# Side-chain changes at the interface between a minibinder and a Bacteroidota endonuclease

The target was an endonuclease from Bacteroidota.

Target sequence: MFTVYVLYSIHFDKIYIGYSSDLADRFKSHNELATKGWTIKFRPWSILHTEDFVSKSEAMKRELQLKSAAGRRFIRELVTKNQLRDNSSA

Starting minibinder sequence: SNEEIEKFVIEKINELFDALVEILDESPYADSIDSDETMSAIIDRFDSTIEAMIKAGASQEEIDAMIKKLKAEHLAFLREKIEEARKAQ

Co-folded model of the target and the binder:
Amino acid sequence: MFTVYVLYSIHFDKIYIGYSSDLADRFKSHNELATKGWTIKFRPWSILHTEDFVSKSEAMKRELQLKSAAGRRFIRELVTKNQLRDNSSA
Amino acid sequence: SNEEIEKFVIEKINELFDALVEILDESPYADSIDSDETMSAIIDRFDSTIEAMIKAGASQEEIDAMIKKLKAEHLAFLREKIEEARKAQ
């Protein structure tokens, strides 16, 4: 089981896309434990979106799709919807 | 129409993604590649090149020819990165 995930840093308006066989562990690494890498500069992160796949190959393809222009459009729509929900539910 | 061309481009970039994934699945060194930076560079070059052609009024046939060229170049680039990772082992 592989999870394609989209992280959002609301304070920096940053998006990170990856995949993992253990999302909980990878998210903790990005958000707390790692000492190197691009994501540590924009903590804290929240999980904006996830998609589960049986095969690694399917997850890898989906990650590439999300990194494309079409994928970035989809993710920006999710950011917008999430911000509207946050404002409404406050 | 631009919408028909955009759908064609999305279909073709997905074919590129299938080919890239095949290479990564075949290689024991794929995990040692900085795949986020390498893949982002491939995708950005593809998107930028094709966007420029669409803005310039290129036909679908011209775009298809460029996509075939970019596919060959990007697959060669990824294989080169894998070979660099193999040698660095």

All structures and outcomes here were computed, so the rankings reflect predicted interfaces rather than measured affinities.

## The surfaces facing target Met60, Lys56 and Lys67

The first variant, Val21Ala in helix 1 of the binder, ranked far lower than the starting design. The branched valine had rested against Ser57, Met60 and Lys61 on a target helix, whereas with alanine the binder could not be placed reliably. Removing two methyl groups probably left this patch poorly filled. The starting sequence remained the working design, against which variants were made and compared.

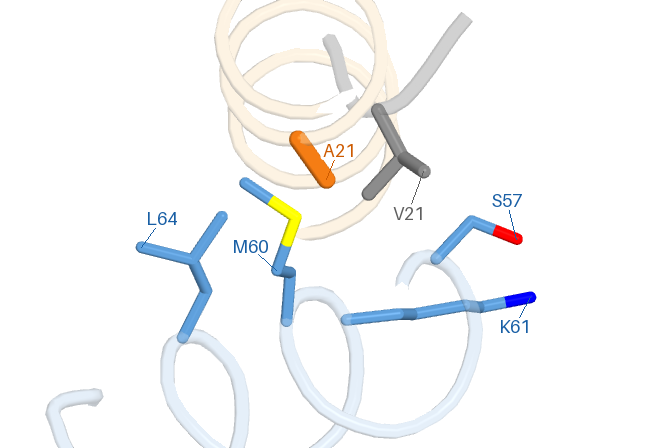
Val21Ala beside target Ser57, Met60, Lys61 and Leu64, with the old side chain in gray, the new one in orange and target residues in blue. Each close-up shows one of several predicted models, with close polar atoms joined by dashes; some don't hold up in repeat predictions, and the text doesn't count them.

Asp31Glu, in the loop after binder helix 1, left predicted affinity about the same. Aspartate had formed a salt bridge with target Lys56, and glutamate formed it too. The loop and the flexible lysine apparently accommodated an extra methylene group without gaining from it, and the working design kept Asp31.

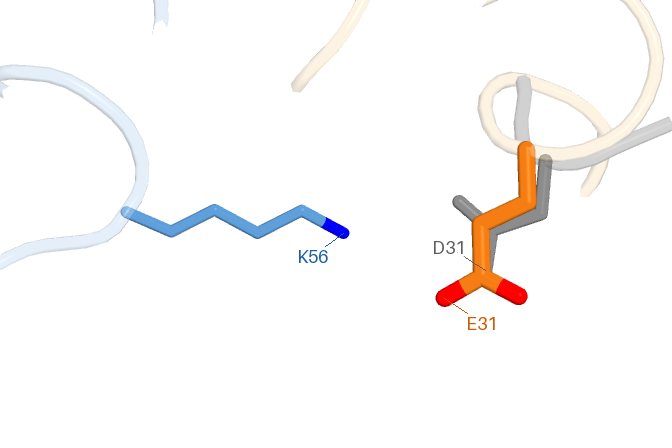
Asp31Glu shown with target Lys56.

With Ser40Asp, in binder helix 2, predicted affinity rose. Serine had only grazed target Lys67, while aspartate made a salt bridge with it. Placing a carboxylate within reach of the positively charged lysine was the likely source of the gain, and this variant became the working design.

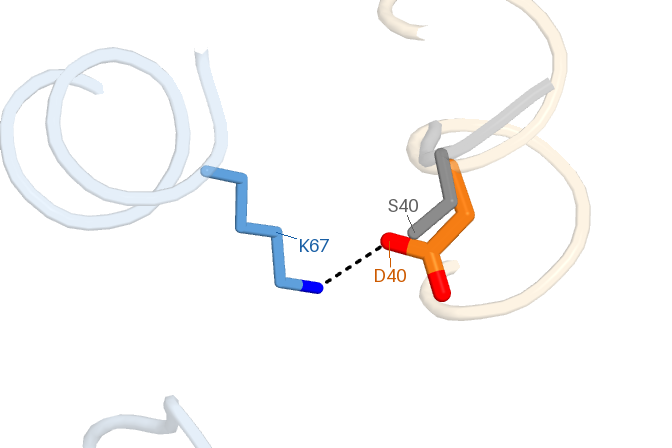
Ser40Asp shown with target Lys67.

Asp40Thr, at the same position, ranked lower. The salt bridge gave way to a marginal contact with target Lys67, and a contact gained between binder Leu20 and target Leu64 did not make up the difference. Threonine, like the original serine, offers an uncharged hydroxyl, so the three residues together suggested that negative charge was what mattered here. Asp40 was retained.

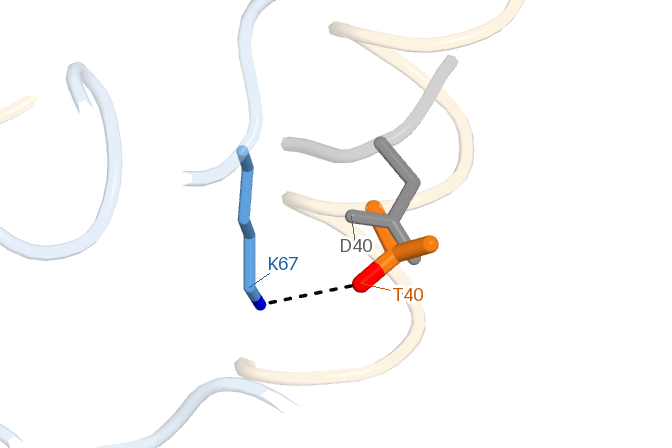
Asp40Thr shown with target Lys67.

## Helix 1 opposite target Lys61 and Gln65

Predicted affinity fell sharply with Asp18Trp in binder helix 1. The aspartate had both lain against target Lys61 and formed a salt bridge with it, but the tryptophan variant yielded no dependable model of the complex. Either the lost charge or the bulk of the indole ring could have been responsible, and the change was set aside.

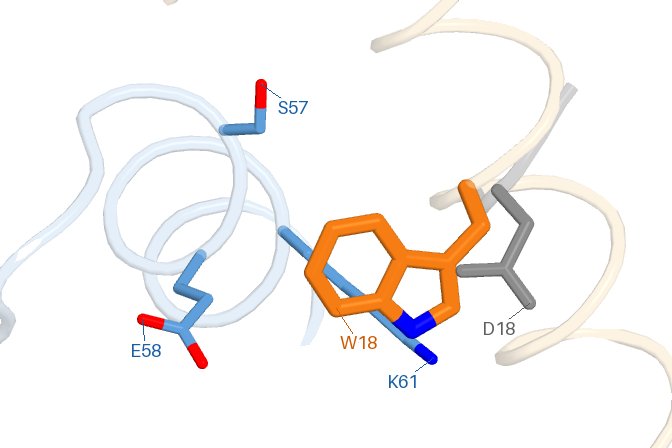
Asp18Trp laid onto the working design's pose, near target Ser57, Glu58 and Lys61.

Asn14Lys, one helical turn earlier, also ranked far below the working design. The asparagine had made a hydrogen bond to target Gln65; with lysine, the position of the binder became uncertain. A longer, positively charged side chain may have been unable to reproduce that bond, and it may also have been repelled by nearby target Lys61. The binder kept Asn14.

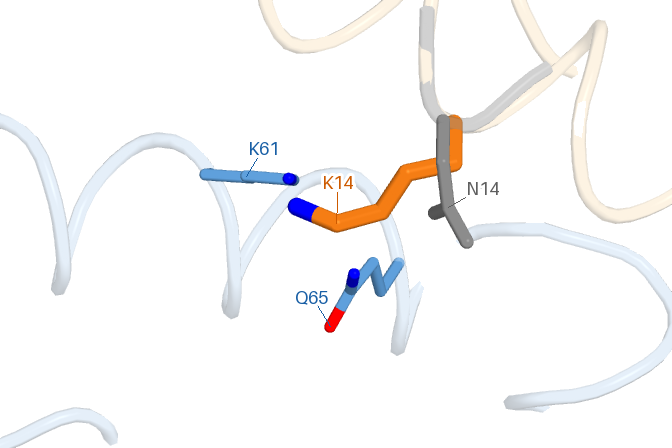
Asn14Lys superimposed on the working design's pose, with target Lys61 and Gln65.

The next variant, Asp18His, produced another large fall in predicted affinity. Again the carboxylate that paired with target Lys61 was removed, and again no trustworthy arrangement of the two chains emerged. Histidine is smaller than tryptophan and mostly uncharged at neutral pH, so the shared result pointed toward the lost salt bridge, although a poor fit for either ring remained possible. Asp18 stayed.

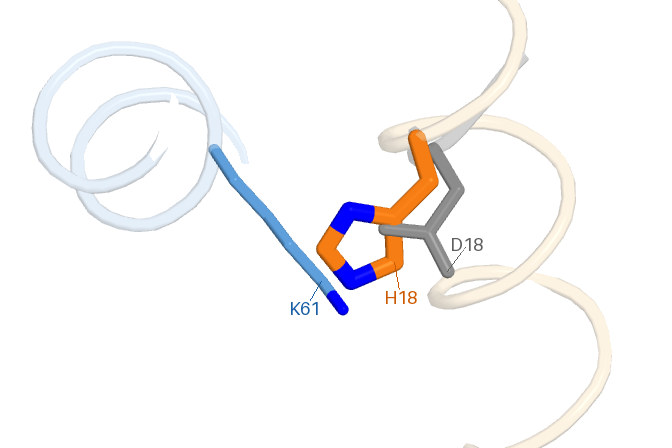
Asp18His laid onto the working design's pose, beside target Lys61.

## Around target Leu64 and Ser68, and the binder's periphery

Ile13Val, in binder helix 1, ranked far lower. Isoleucine had made only glancing contact with target Ser68, and valine, shorter by one carbon, had no persistent contact with the target. So small a difference at the interface did not explain so large a fall. The working design was left as it was.

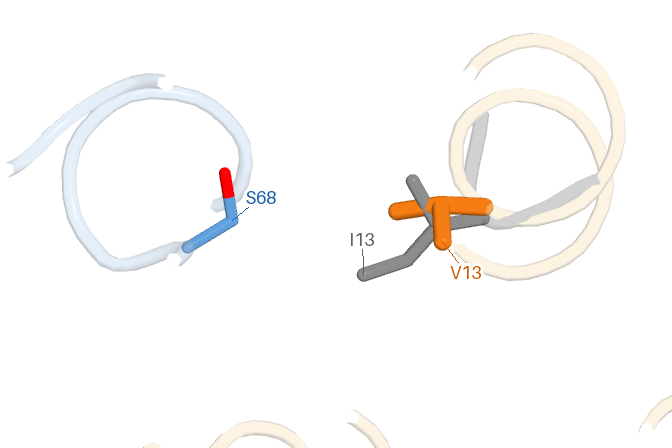
Ile13Val shown with target Ser68.

The combination Asp31Arg/Met39Glu/Asp47Arg, spanning the binder's loop and helix 2, lowered predicted affinity steeply. In the working design, Asp31 had paired with target Lys56, Met39 had lain against target Leu64, and Asp47 had rested on target Ala69 while hydrogen bonding to its backbone. The variant could not be positioned with confidence. It reversed two negative charges and put a carboxylate where a nonpolar side chain had met leucine. Each change was plausibly unfavorable, but their effects could not be separated, and none was carried forward.

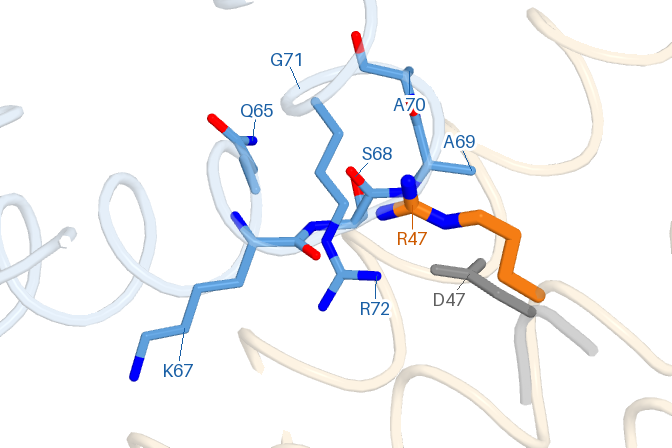
Asp47Arg, from the combined variant laid onto the working design's pose, with target Gln65 and Lys67 through Arg72.

Ile13Gln, in binder helix 1, raised predicted affinity sharply. Glutamine merely brushed target Ser68, just as isoleucine had, so the contacts offered no explanation. Glutamine is polar and lacks the beta branching shared by isoleucine and valine, which might have suited the local helix or its exposure to solvent, but this remained conjecture. The variant became the working design, now carrying both Gln13 and Asp40.

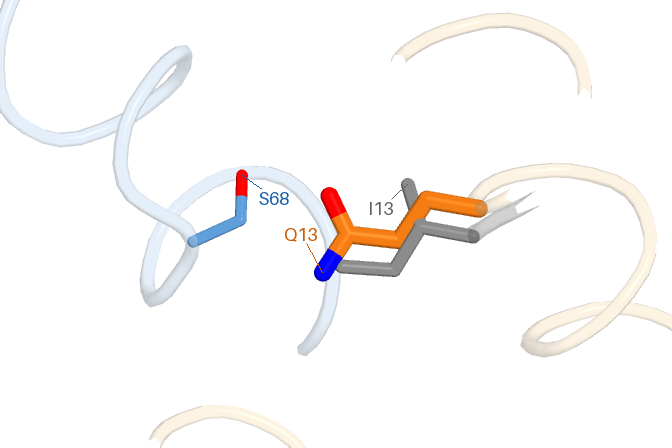
Ile13Gln shown with target Ser68.

Ala85Glu, in binder helix 3, ranked about level with the new working design. Neither alanine nor glutamate made lasting contact with the target, consistent with a position away from the interface where an added charge mattered little. The change was not adopted.

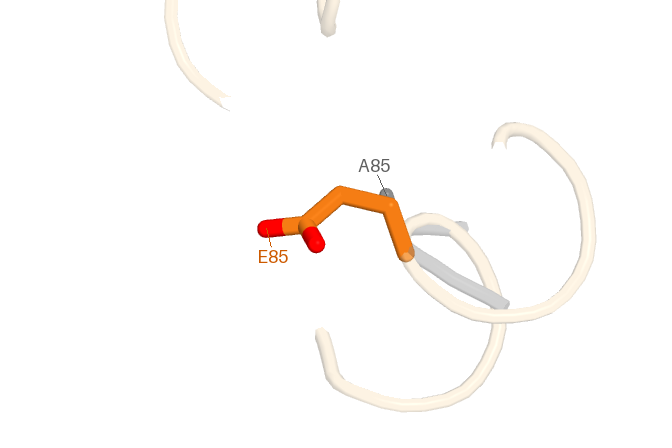
Ala85Glu, with no target residue near enough to be drawn.

With Met39Gly, in binder helix 2, the design ranked far lower. Methionine had covered part of target Leu64, whereas glycine maintained no contact with the target, and binder Asp18 also lost its packing against target Lys61. Removing the side chain probably left a gap at a hydrophobic part of the interface, and the flexibility of glycine may have loosened the helix as well. Met39 was kept.

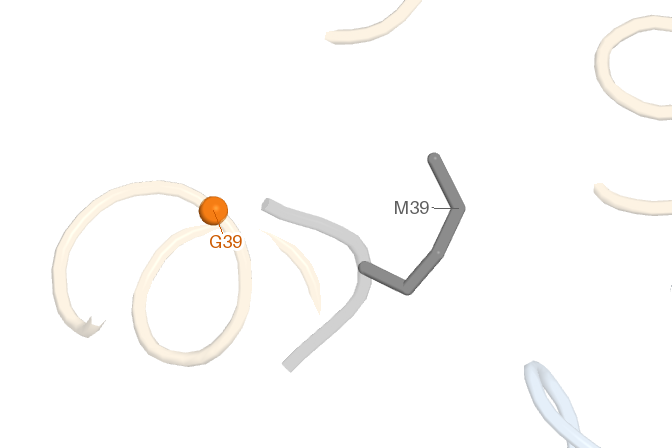
Met39Gly, with the earlier binder laid onto the new pose and no target residue near enough to be drawn.

## The target surface from Ser57 to Ala70

Predicted affinity fell greatly with Ile10Val/Leu24Phe/Asp47Gln, which altered binder helices 1 and 2. Ile10 had sat against target Ala70, which the shorter valine scarcely reached, while Phe24 contacted target Met60 as leucine had. Gln47 retained only a faint contact with target Ala69, losing both the packing and the backbone hydrogen bond of aspartate. The loosening around the two target alanines was a plausible cause, though no single change could be blamed and a cost from the larger phenylalanine could not be excluded. All three changes were dropped.

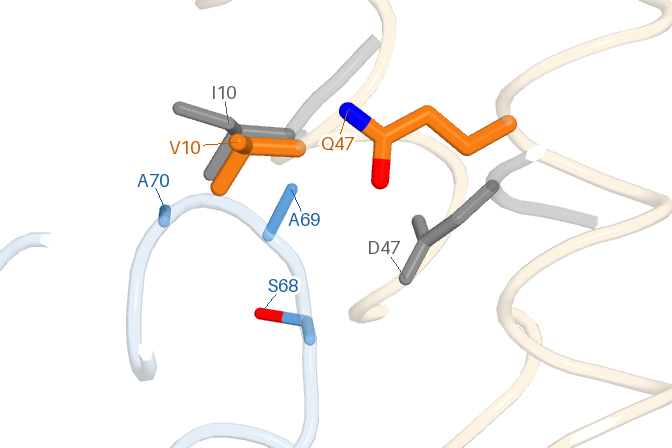
Asp47Gln and Ile10Val shown with target Ser68, Ala69 and Ala70.

Asp25Met/Ser35Gln/Arg45His, also spread over binder helices 1 and 2, ranked higher. At position 25, a hydrogen bond to target Ser57 was exchanged for packing against target Ser57 and Met60. Gln35 lightly touched target Met60, where serine had made no regular contact, and position 45 engaged the target neither before nor after. Meanwhile the salt bridge between binder Asp31 and target Lys56 disappeared. Fuller coverage of the Met60 region may have helped, but the gain could be assigned only to the set, which passed into the working design together.

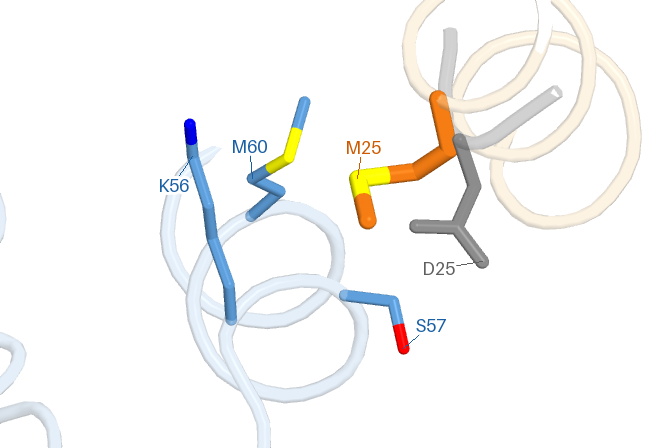
Asp25Met shown with target Lys56, Ser57 and Met60.

Ile43Val, in binder helix 2, made no appreciable difference to predicted affinity. Isoleucine had nestled against target Leu64, Lys67 and Ser68, and valine kept Lys67 and Ser68 but gave up Leu64. Elsewhere, binder Met25 came to lie against target Lys56, and binder Asp36 gained a hydrogen bond to target Tyr16. These adjustments may have offset the smaller side chain. The working design kept Ile43.

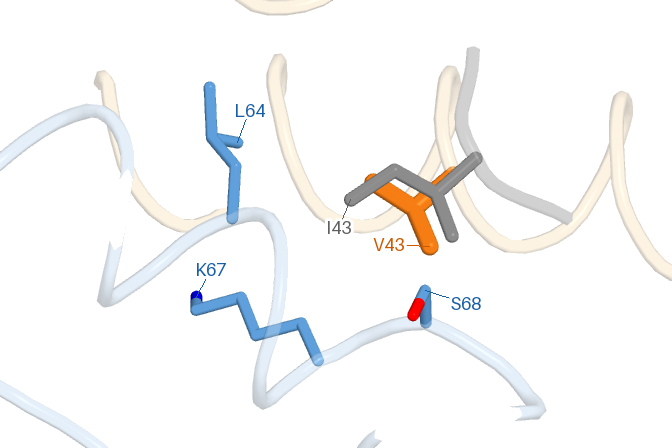
Ile43Val shown with target Leu64, Lys67 and Ser68.

The ranking also held steady with Met25Glu in binder helix 1. Glutamate still lay against target Ser57 but lacked the contact that methionine had made with target Met60. That contact therefore seemed dispensable, which cautioned against attributing the earlier combined gain to the hydrophobicity of methionine. Met25 remained in place.

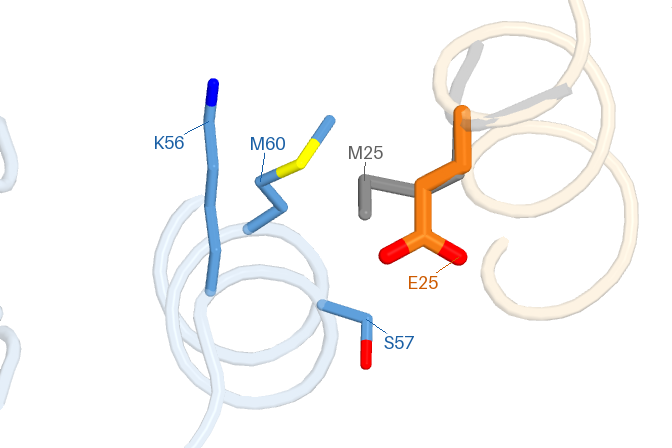
Met25Glu shown with target Lys56, Ser57 and Met60.

Asp47Gly, in binder helix 2, ranked far lower. It removed the side chain that had rested on target Ala69 and hydrogen bonded to its backbone, and no reliable complex was predicted. Unlike the combinations containing Arg47 or Gln47, this variant isolated the position. A short carboxylate is well suited to accepting a hydrogen bond from a backbone amide, and its loss was consistent with all three results, although glycine may also have destabilized the helix. Asp47 was retained.

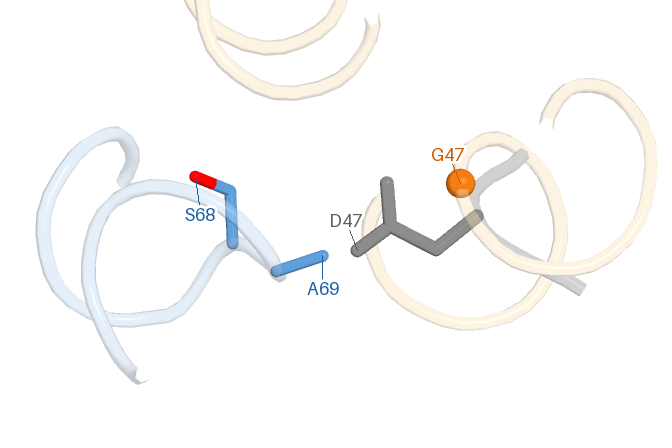
Asp47Gly laid onto the working design's pose, beside target Ser68 and Ala69.

## The interface as a whole

The best design overall carried Ile13Gln/Asp25Met/Ser35Gln/Ser40Asp/Arg45His. It ranked far higher than the starting design, and its interface was predicted with confidence.

Final minibinder sequence: SNEEIEKFVIEKQNELFDALVEILMESPYADSIDQDETMDAIIDHFDSTIEAMIKAGASQEEIDAMIKKLKAEHLAFLREKIEEARKAQ

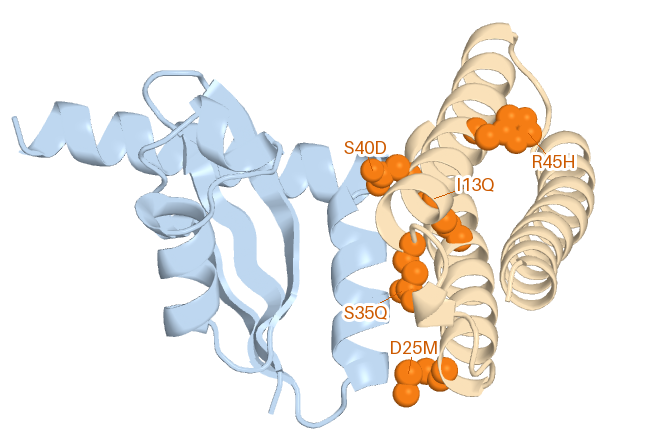
The whole final complex, with the target in pale blue, the binder in pale orange and the side chains that differ from the start as orange spheres.

The predictions favored a binder that covered the target surface around Met60 and Leu64 with nonpolar side chains from two helices. Binder Val21 and Met39 had the clearest support, since trimming either sharply lowered predicted affinity. Binder Phe17, Leu24 and Ile43 completed this surface, and Ile10 extended it to target Ala70. Of these, only Ile43 was changed alone, and it tolerated valine.

Around that surface, the predictions favored short polar side chains matched to their partners: binder Asn14 for target Gln65, Asp18 for target Lys61, Asp40 for target Lys67, and Asp47 for the backbone of target Ala69. Binder Asp36 also paired with Lys67, although it lay near the like charge of target Glu63 and was never varied. Glutamine was strongly preferred to isoleucine or valine at binder position 13, for reasons the contacts did not reveal. The edge near target Lys56 and Ser57 was more permissive, accepting aspartate or glutamate at binder position 31 and methionine or glutamate at 25. The changes to avoid, on these predictions, were shrinking the nonpolar side chains at 21 and 39, placing lysine at 14, and giving up the carboxylates at 18, 40 and 47.